# Single-residue changes in a minibinder against a Carboxydothermus protein

The target is the NADPH-dependent FMN reductase-like domain-containing protein from Carboxydothermus.

Target sequence: MAVANSLKYLILSTSPRIGGNSDTAARYVETLLKAKGDGVFLNTSRKKINPCLGCNLCSRDGRCVQKDDMAEIYELLPQINYLVIASPIYAMGLCAQAKAIIDRLQPYWAQKYLLKQSEMQQKRRKGLYLLTAGTNFNTVFTGAEITLKYLNNVLEVEEFRIVGFKNLEEKGEIKKDPNNFNRILEAINQMGVS

Starting binder sequence: SEAAKTARIELEAIGRIGLARLDINDDEEALRKGEGDPEETKRKIEERIKQLLAIREQYRNYPAVYRVANMVLAEVLNANRALFPEYFHSLN

Here is the predicted structure of the unmutated complex.
């Protein structure tokens, strides 16, 4: 049973490859979080989420004019205190599906910096970011980390962990080493869930 | 602290449940796609159901672990209703 500050989570599994390594990591996290609270799991590649149009209309009232499945995410984000994003690394960055969602957070940037009144500021969030790469380059996560700092700022994420997995080329490979899941468990333990 | 120690025990046990759930997910997908031997896949899922029941009993005094074991058992049994009708009596 949750108390004050009860866990309310949102898990965005952004891989276009359902059942791939990052999606598997996200599903493991779902089991861990559902033990402690309530939330929503979304396979966002199955959602119709268009890229930001760059129209700047959200500068007027802090709301995006596009009518698509991002509306579900906009409805959920103010309610949660725990955000999980899982993404493969494609071309040295977050996958296109993840980046489209992050670009569509511009309304919250406008709320915070132009309108000076952001609905995100009524709660603070913890963030857990699960990144999978097929290679082992030292800088393979750097681009994603920079982009996620923007997300942390506009969604008022006060504490976060990034768990990155290198050398995961084949579907299911994350399951071959149980230590991969211990790393996720430790990140959740260190951050707490509420 | 004792609260932190209890939370750690619970999280580790729930982690074991999560790993079992991932294995069941793979086996359920194999059944949906008609891949592999369906009798062998059924046996694997049954093994994991027994594992989940054992974890539930081992942690019967940890309400969070007991509750999530039940939640996962219910999900698995309902998704595979025709395969494991005899296990529905184990849901609490």
């Amino acid at each position: 049973m949750a108390v004050a500050n009860s866990l309310k989570y949102l898990i965005l599994s952004t891989s276009p490859r359902i059942g791939g390594n990052s999606d598997t990591a996200a599903r493991y996290v779902e089991t861990l979080l559902k033990a402690k609270g309530d939330g929503v799991f979304l396979n966002t590649s199955r959602k119709k989420i268009n890229p930001c149009l760059g129209c700047n209309l959200c500068s007027r009232d802090g709301r995006c004019v596009q009518k698509d499945d991002m509306a579900e995410i906009y409805e959920l984000l103010p309610q949660i205190n725990y955000l999980v994003i899982a993404s493969p690394i494609y071309a040295m960055g977050l996958c296109a599906q993840a980046k489209a969602i992050i670009d569509r957070l511009q309304p919250y940037w406008a709320q915070k910096y132009l309108l000076k009144q952001s609905e995100m500021q009524q709660k603070r969030r913890k963030g857990l970011y699960l990144l999978t790469a097929g290679t082992n380059f030292n800088t393979v996560f750097t681009g994603a980390e920079i982009t996620l700092k923007y997300l942390n700022n506009v969604l008022e994420v006060e504490e976060f962990r990034i768990v990155g997995f290198k050398n995961l080329e084949e579907k299911g490979e994350i399951k071959k080493d149980p230590n991969n899941f211990n790393r996720i468990l430790e990140a959740i333990n260190q951050m707490g869930v509420s | 602290s004792e609260a932190a120690k209890t939370a750690r025990i619970e999280l580790e046990a729930i982690g074991r449940i999560g790993l079992a759930r991932l294995d069941i997910n793979d086996d359920e997908e194999a059944l949906r796609k008609g891949e592999g031997d369906p009798e062998e896949t059924k046996r694997k899922i049954e093994e994991r159901i027994k594992q989940l029941l054992a974890i539930r009993e081992q942690y019967r005094n940890y309400p969070a672990v007991y509750r999530v074991a039940n939640m996962v058992l219910a999900e698995v049994l309902n998704a595979n209703r025709a395969l494991f009708p005899e296990y529905f009596h184990s849901l609490n």

All structures and outcomes here are computed predictions of the binding interface, and none is measured.

## 1. E10K

Variant E10K shows a predicted loss in affinity against the starting design, which remains the reference. Binder E10, on helix 1, forms a salt bridge with target K36. Lysine puts a positive charge beside that same residue, so the likely cost is an attraction turned into a repulsion. A new contact between binder I14 and target T31 does not compensate.

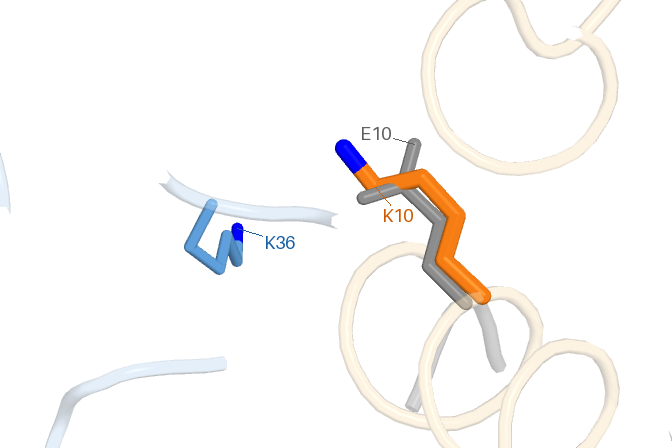
E10K beside target K36, with the old side chain in gray, the new one in orange and the target residue in blue. Dashes in these pictures mark polar contacts in a single prediction; the discussion ignores those that don't recur across predictions.

## 2. L22V

Binding after L22V is predicted to be reduced, and the change is dropped. On binder helix 1, L22 rests against target T24, R27, Y28 and F181. The shorter valine keeps T24 and Y28 but no longer reaches R27 or F181. This probably leaves the patch underfilled, even though binder I14 and I17 both gain contact with target T31.

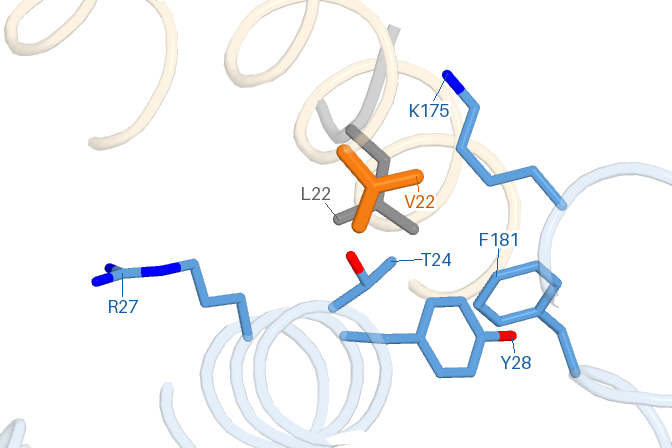
L22V with target T24, R27, Y28, K175 and F181.

## 3. V68R

Compared with the reference, the binder carrying V68R shows a loss of computed affinity, so valine stays. Both side chains reach from binder helix 3 to target A35, whose methyl group offers arginine no charged partner. The variant also loses the hydrogen bond from binder R67 to the backbone of target A35, and binder L22 parts from target T24. The larger residue may be disturbing how the binder sits.

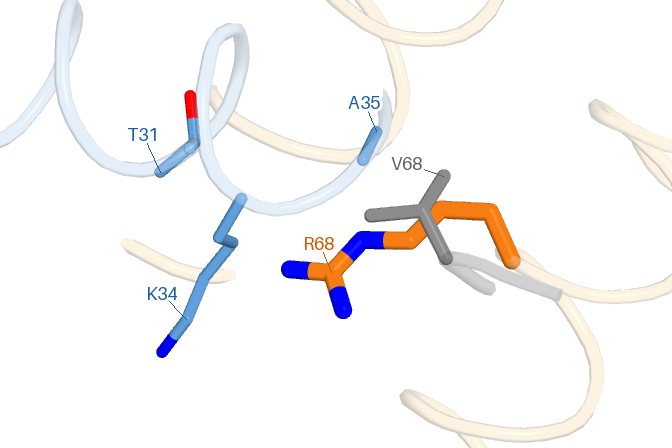
V68R with target T31, K34 and A35.

## 4. R67I

With R67I, binding is expected to decrease, and the reference stands. Binder R67 donates a hydrogen bond to the backbone of target A35. An isoleucine side chain cannot do this and finds no lasting contact of its own, which plausibly explains the loss. Elsewhere, binder R21 gains a salt bridge with target E30 and a hydrogen bond to T31, but also approaches the target's positive K34.

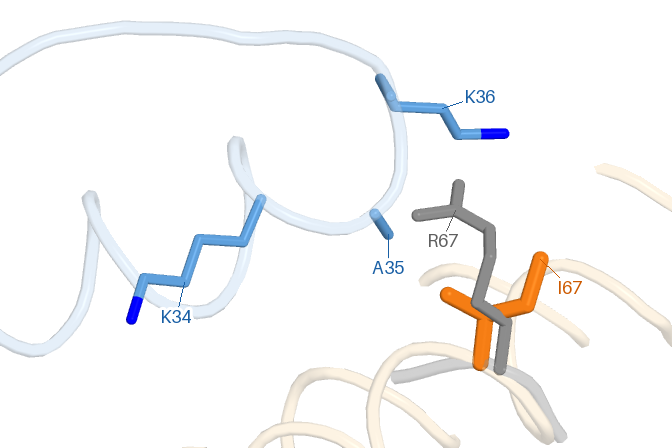
R67I with target K34, A35 and K36.

## 5. V68M

V68M weakens the modelled interaction and is not kept. Binder V68 lies against target A35, while methionine extends to T31 and K34 as well. Binder E12 and I14 also gain contact with target L185 and T31, respectively. These additions do not explain a loss, but together with V68R the result suggests that a compact side chain suits this position better than a long, flexible one.

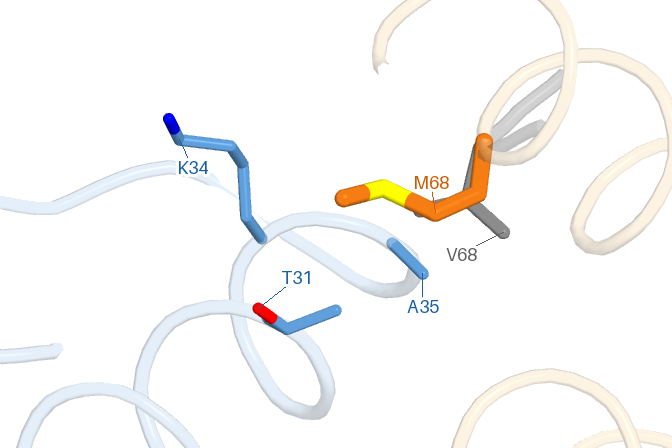
V68M with target T31, K34 and A35.

## 6. E75D

Variant E75D gives a predicted loss in affinity and is set aside. On binder helix 3, glutamate and aspartate both form a salt bridge with target K34, and the variant adds the contact between binder I14 and target T31. The shorter acid might pair with poorer geometry, but the contacts show no clear cause.

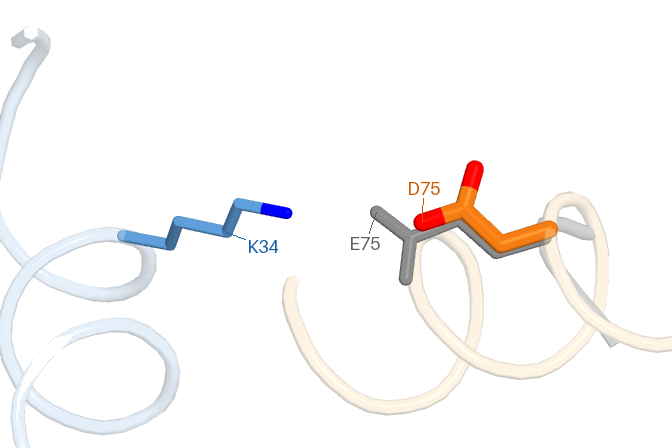
E75D with target K34.

## 7. E57D

Predicted binding improves after E57D, and this variant becomes the reference. Position 57, on binder helix 2, has no stable contact with the target as either acid. The differences lie elsewhere: binder I14 meets target T31, binder R21 forms a salt bridge with target E30 and a hydrogen bond to T31, and binder E75 loses its bridge to target K34.

The new contacts may help, but each also appears in a variant that fares worse. Any benefit seems indirect, and its cause is uncertain.

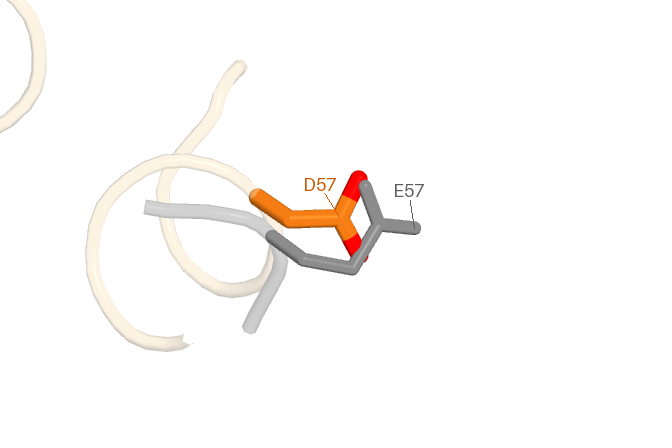
E57D, with no target residue near enough to be drawn.

## 8. E12I

Relative to the new reference, the binder carrying E12I has lower predicted affinity, so glutamate is retained. Either residue at this helix 1 position only grazes target L185. Isoleucine thus appears to add hydrophobic surface without burying much of it. The salt bridge between binder E75 and target K34 returns but does not rescue the variant.

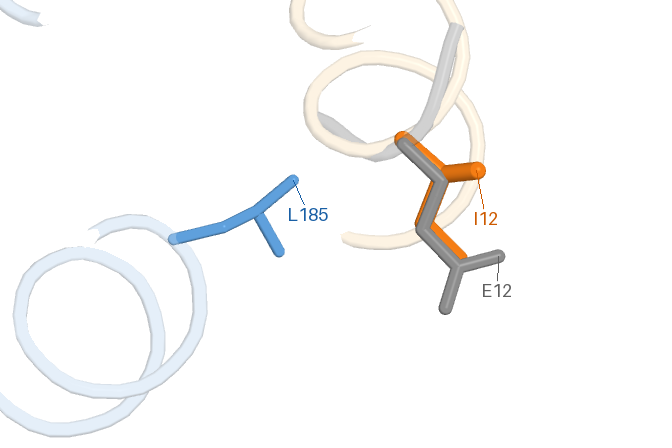
E12I with target L185.

## 9. G18A

With G18A, binding is expected to increase, and the change joins E57D in the reference. Glycine on binder helix 1 makes only marginal contact with target Y28 and T31, whereas alanine's methyl group settles against both. Binder L11 also gains contact with target L32. The methyl probably fills a small gap, and alanine's greater helix propensity may steady this part of the binder.

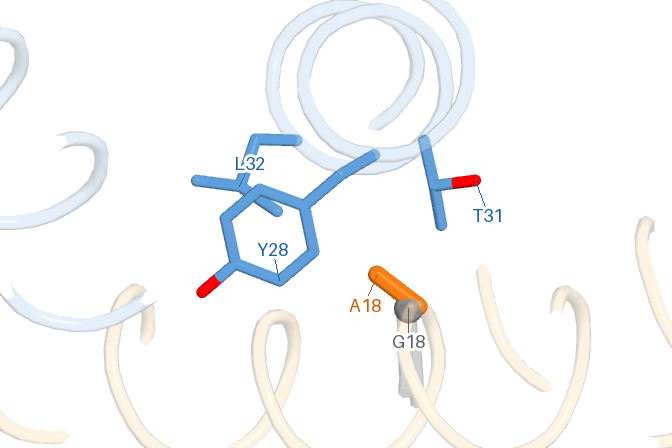
G18A with target Y28, T31 and L32.

## 10. N25D

N25D leaves the modelled interaction about as strong as before and is not carried forward. Binder N25, on helix 1, only brushes target R27, while aspartate forms a salt bridge with it. Binder R21 also no longer sits close to target K34. Both shifts look favorable, but the cost of stripping water from the paired charges may cancel the benefit.

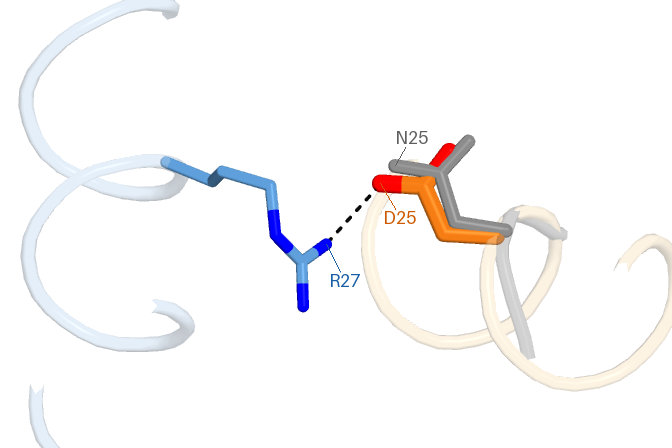
N25D with target R27.

## 11. I14A

Variant I14A shows a predicted gain in affinity and becomes the reference. Binder I14 contacts target T31, L32 and A35, and alanine keeps only L32. Nearby on helix 1, binder I17 now meets target T31, while binder L22 loses contact with target R27. Removing bulk may let the helix seat more comfortably, although the contacts alone do not establish this.

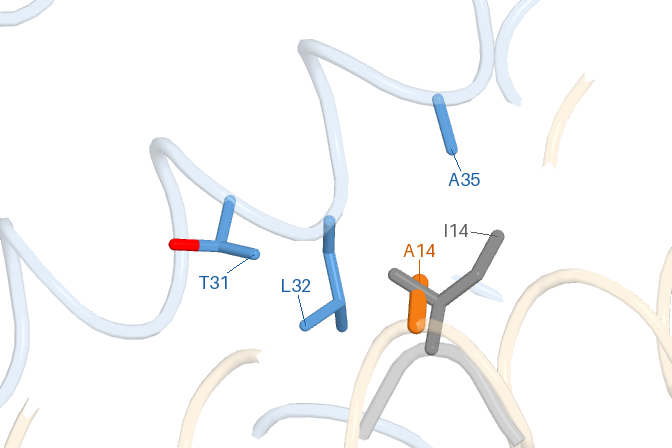
I14A with target T31, L32 and A35.

## 12. N78F

Compared with the reference, the binder carrying N78F shows essentially unchanged computed affinity, and asparagine stays. Neither side chain at this helix 3 position engages the target consistently, so the aromatic ring seems to have nothing to bind. Binder L22 regains target R27 without evident benefit, which suggests that this contact is a minor part of the leucine's role.

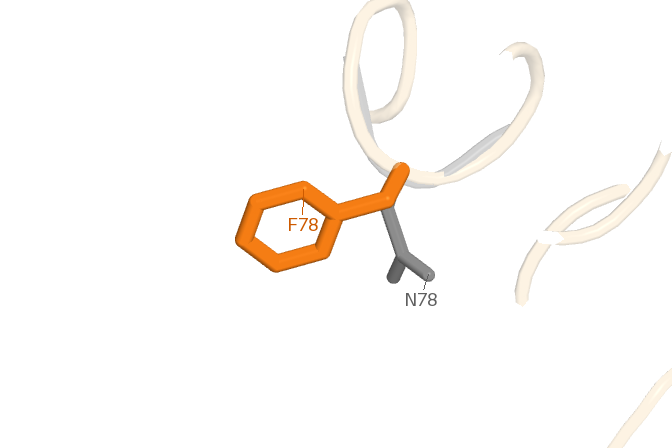
N78F, with no target residue within drawing range.

## 13. A18L

With A18L, binding is expected to fall far below that of the reference, which keeps alanine. Binder A18 fits against target Y28 and T31. With leucine, the binder cannot be placed reliably on the target, so there are no new contacts to interpret. The glycine, alanine and leucine results together suggest a space that accepts a methyl group but is too tight for a large branched side chain.

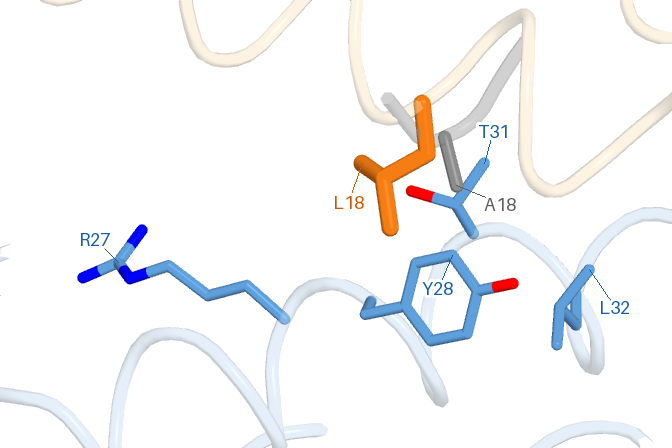
A18L with target R27, Y28, T31 and L32.

## 14. V72Y

V72Y undermines the predicted interaction and is dropped. Binder V72, on helix 3, scarcely reaches target T31, while tyrosine lies against it and forms a hydrogen bond. Binder R21 is also no longer close to target K34. These contacts do not account for the loss, though the ring may crowd a region already occupied by binder I17, A18 and R21.

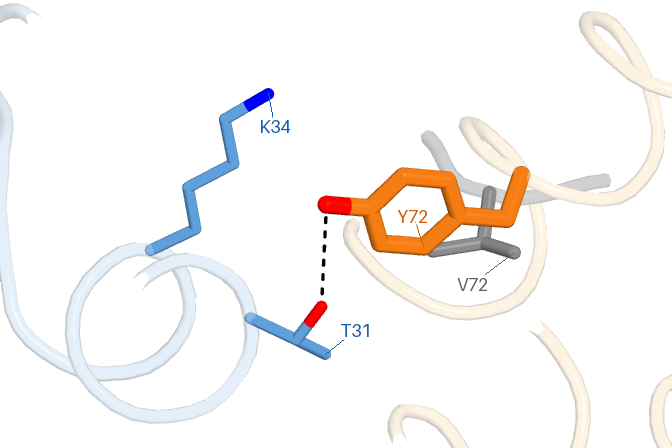
V72Y with target T31 and K34.

## 15. R32E

R32E leaves predicted binding about level, and the reference is unchanged. Neither arginine nor glutamate at this position on binder helix 1 holds a contact with the target. That is probably why a charge reversal is tolerated here, unlike at binder position 10.

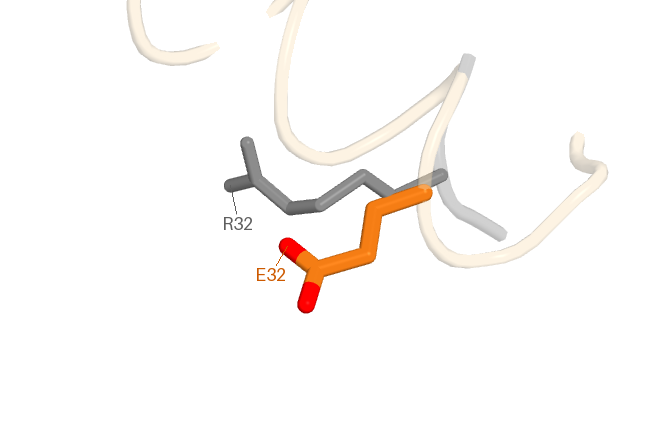
R32E, with no target residue close enough to show.

## The best design

The best design carries I14A, G18A and E57D. Its predicted binding is far better than that of the starting design, and its interface is modelled with confidence.

Final binder sequence: SEAAKTARIELEAAGRIALARLDINDDEEALRKGEGDPEETKRKIEERIKQLLAIRDQYRNYPAVYRVANMVLAEVLNANRALFPEYFHSLN

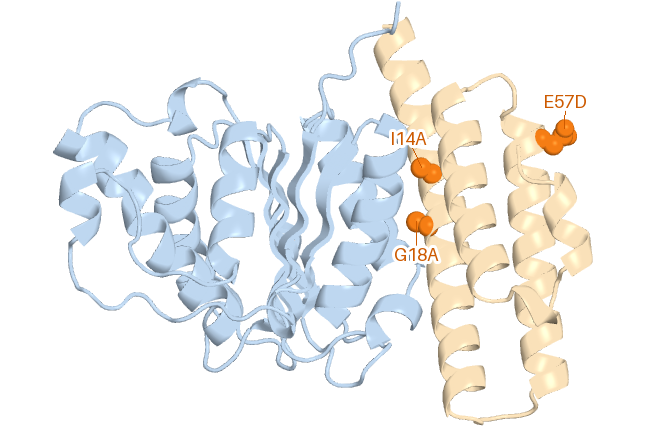
The whole final complex, with the target in pale blue, the binder in pale orange and the side chains changed by I14A, G18A and E57D as orange spheres.

## What the predictions favor for this target

The predictions favor an interface carried mainly by binder helix 1, with hydrophobic side chains sized to the available space. Binder L11 covers target L32, L185, I188 and N189, while binder L19 and L22 meet target Y28 and F181. Leucine is preferred to the shorter valine at position 22. Where the helix passes target Y28, T31 and L32, alanine is favored: over isoleucine at binder position 14, and over glycine and especially leucine at 18.

Complementary charges surround this core. Binder R8 pairs with target E186, binder E10 with target K36, binder R21 with target E30, binder D23 and D26 with target K175, and binder E29 with target K171. Of these, only position 10 is tested directly, and it favors the acid.

On binder helix 3, A64, V68 and M71 supply nonpolar contact around target K34 and A35. Binder R67, E75 and, on helix 2, D57 are each preferred to the one alternative examined, though none holds a steady target contact in the final model.

The predictions argue against a positive charge facing target K36, bulk at binder positions 14, 18 and 72, long side chains at 68, and isoleucine at 12. Added contacts alone do not reliably improve predicted binding, and the fit of each side chain appears to matter more.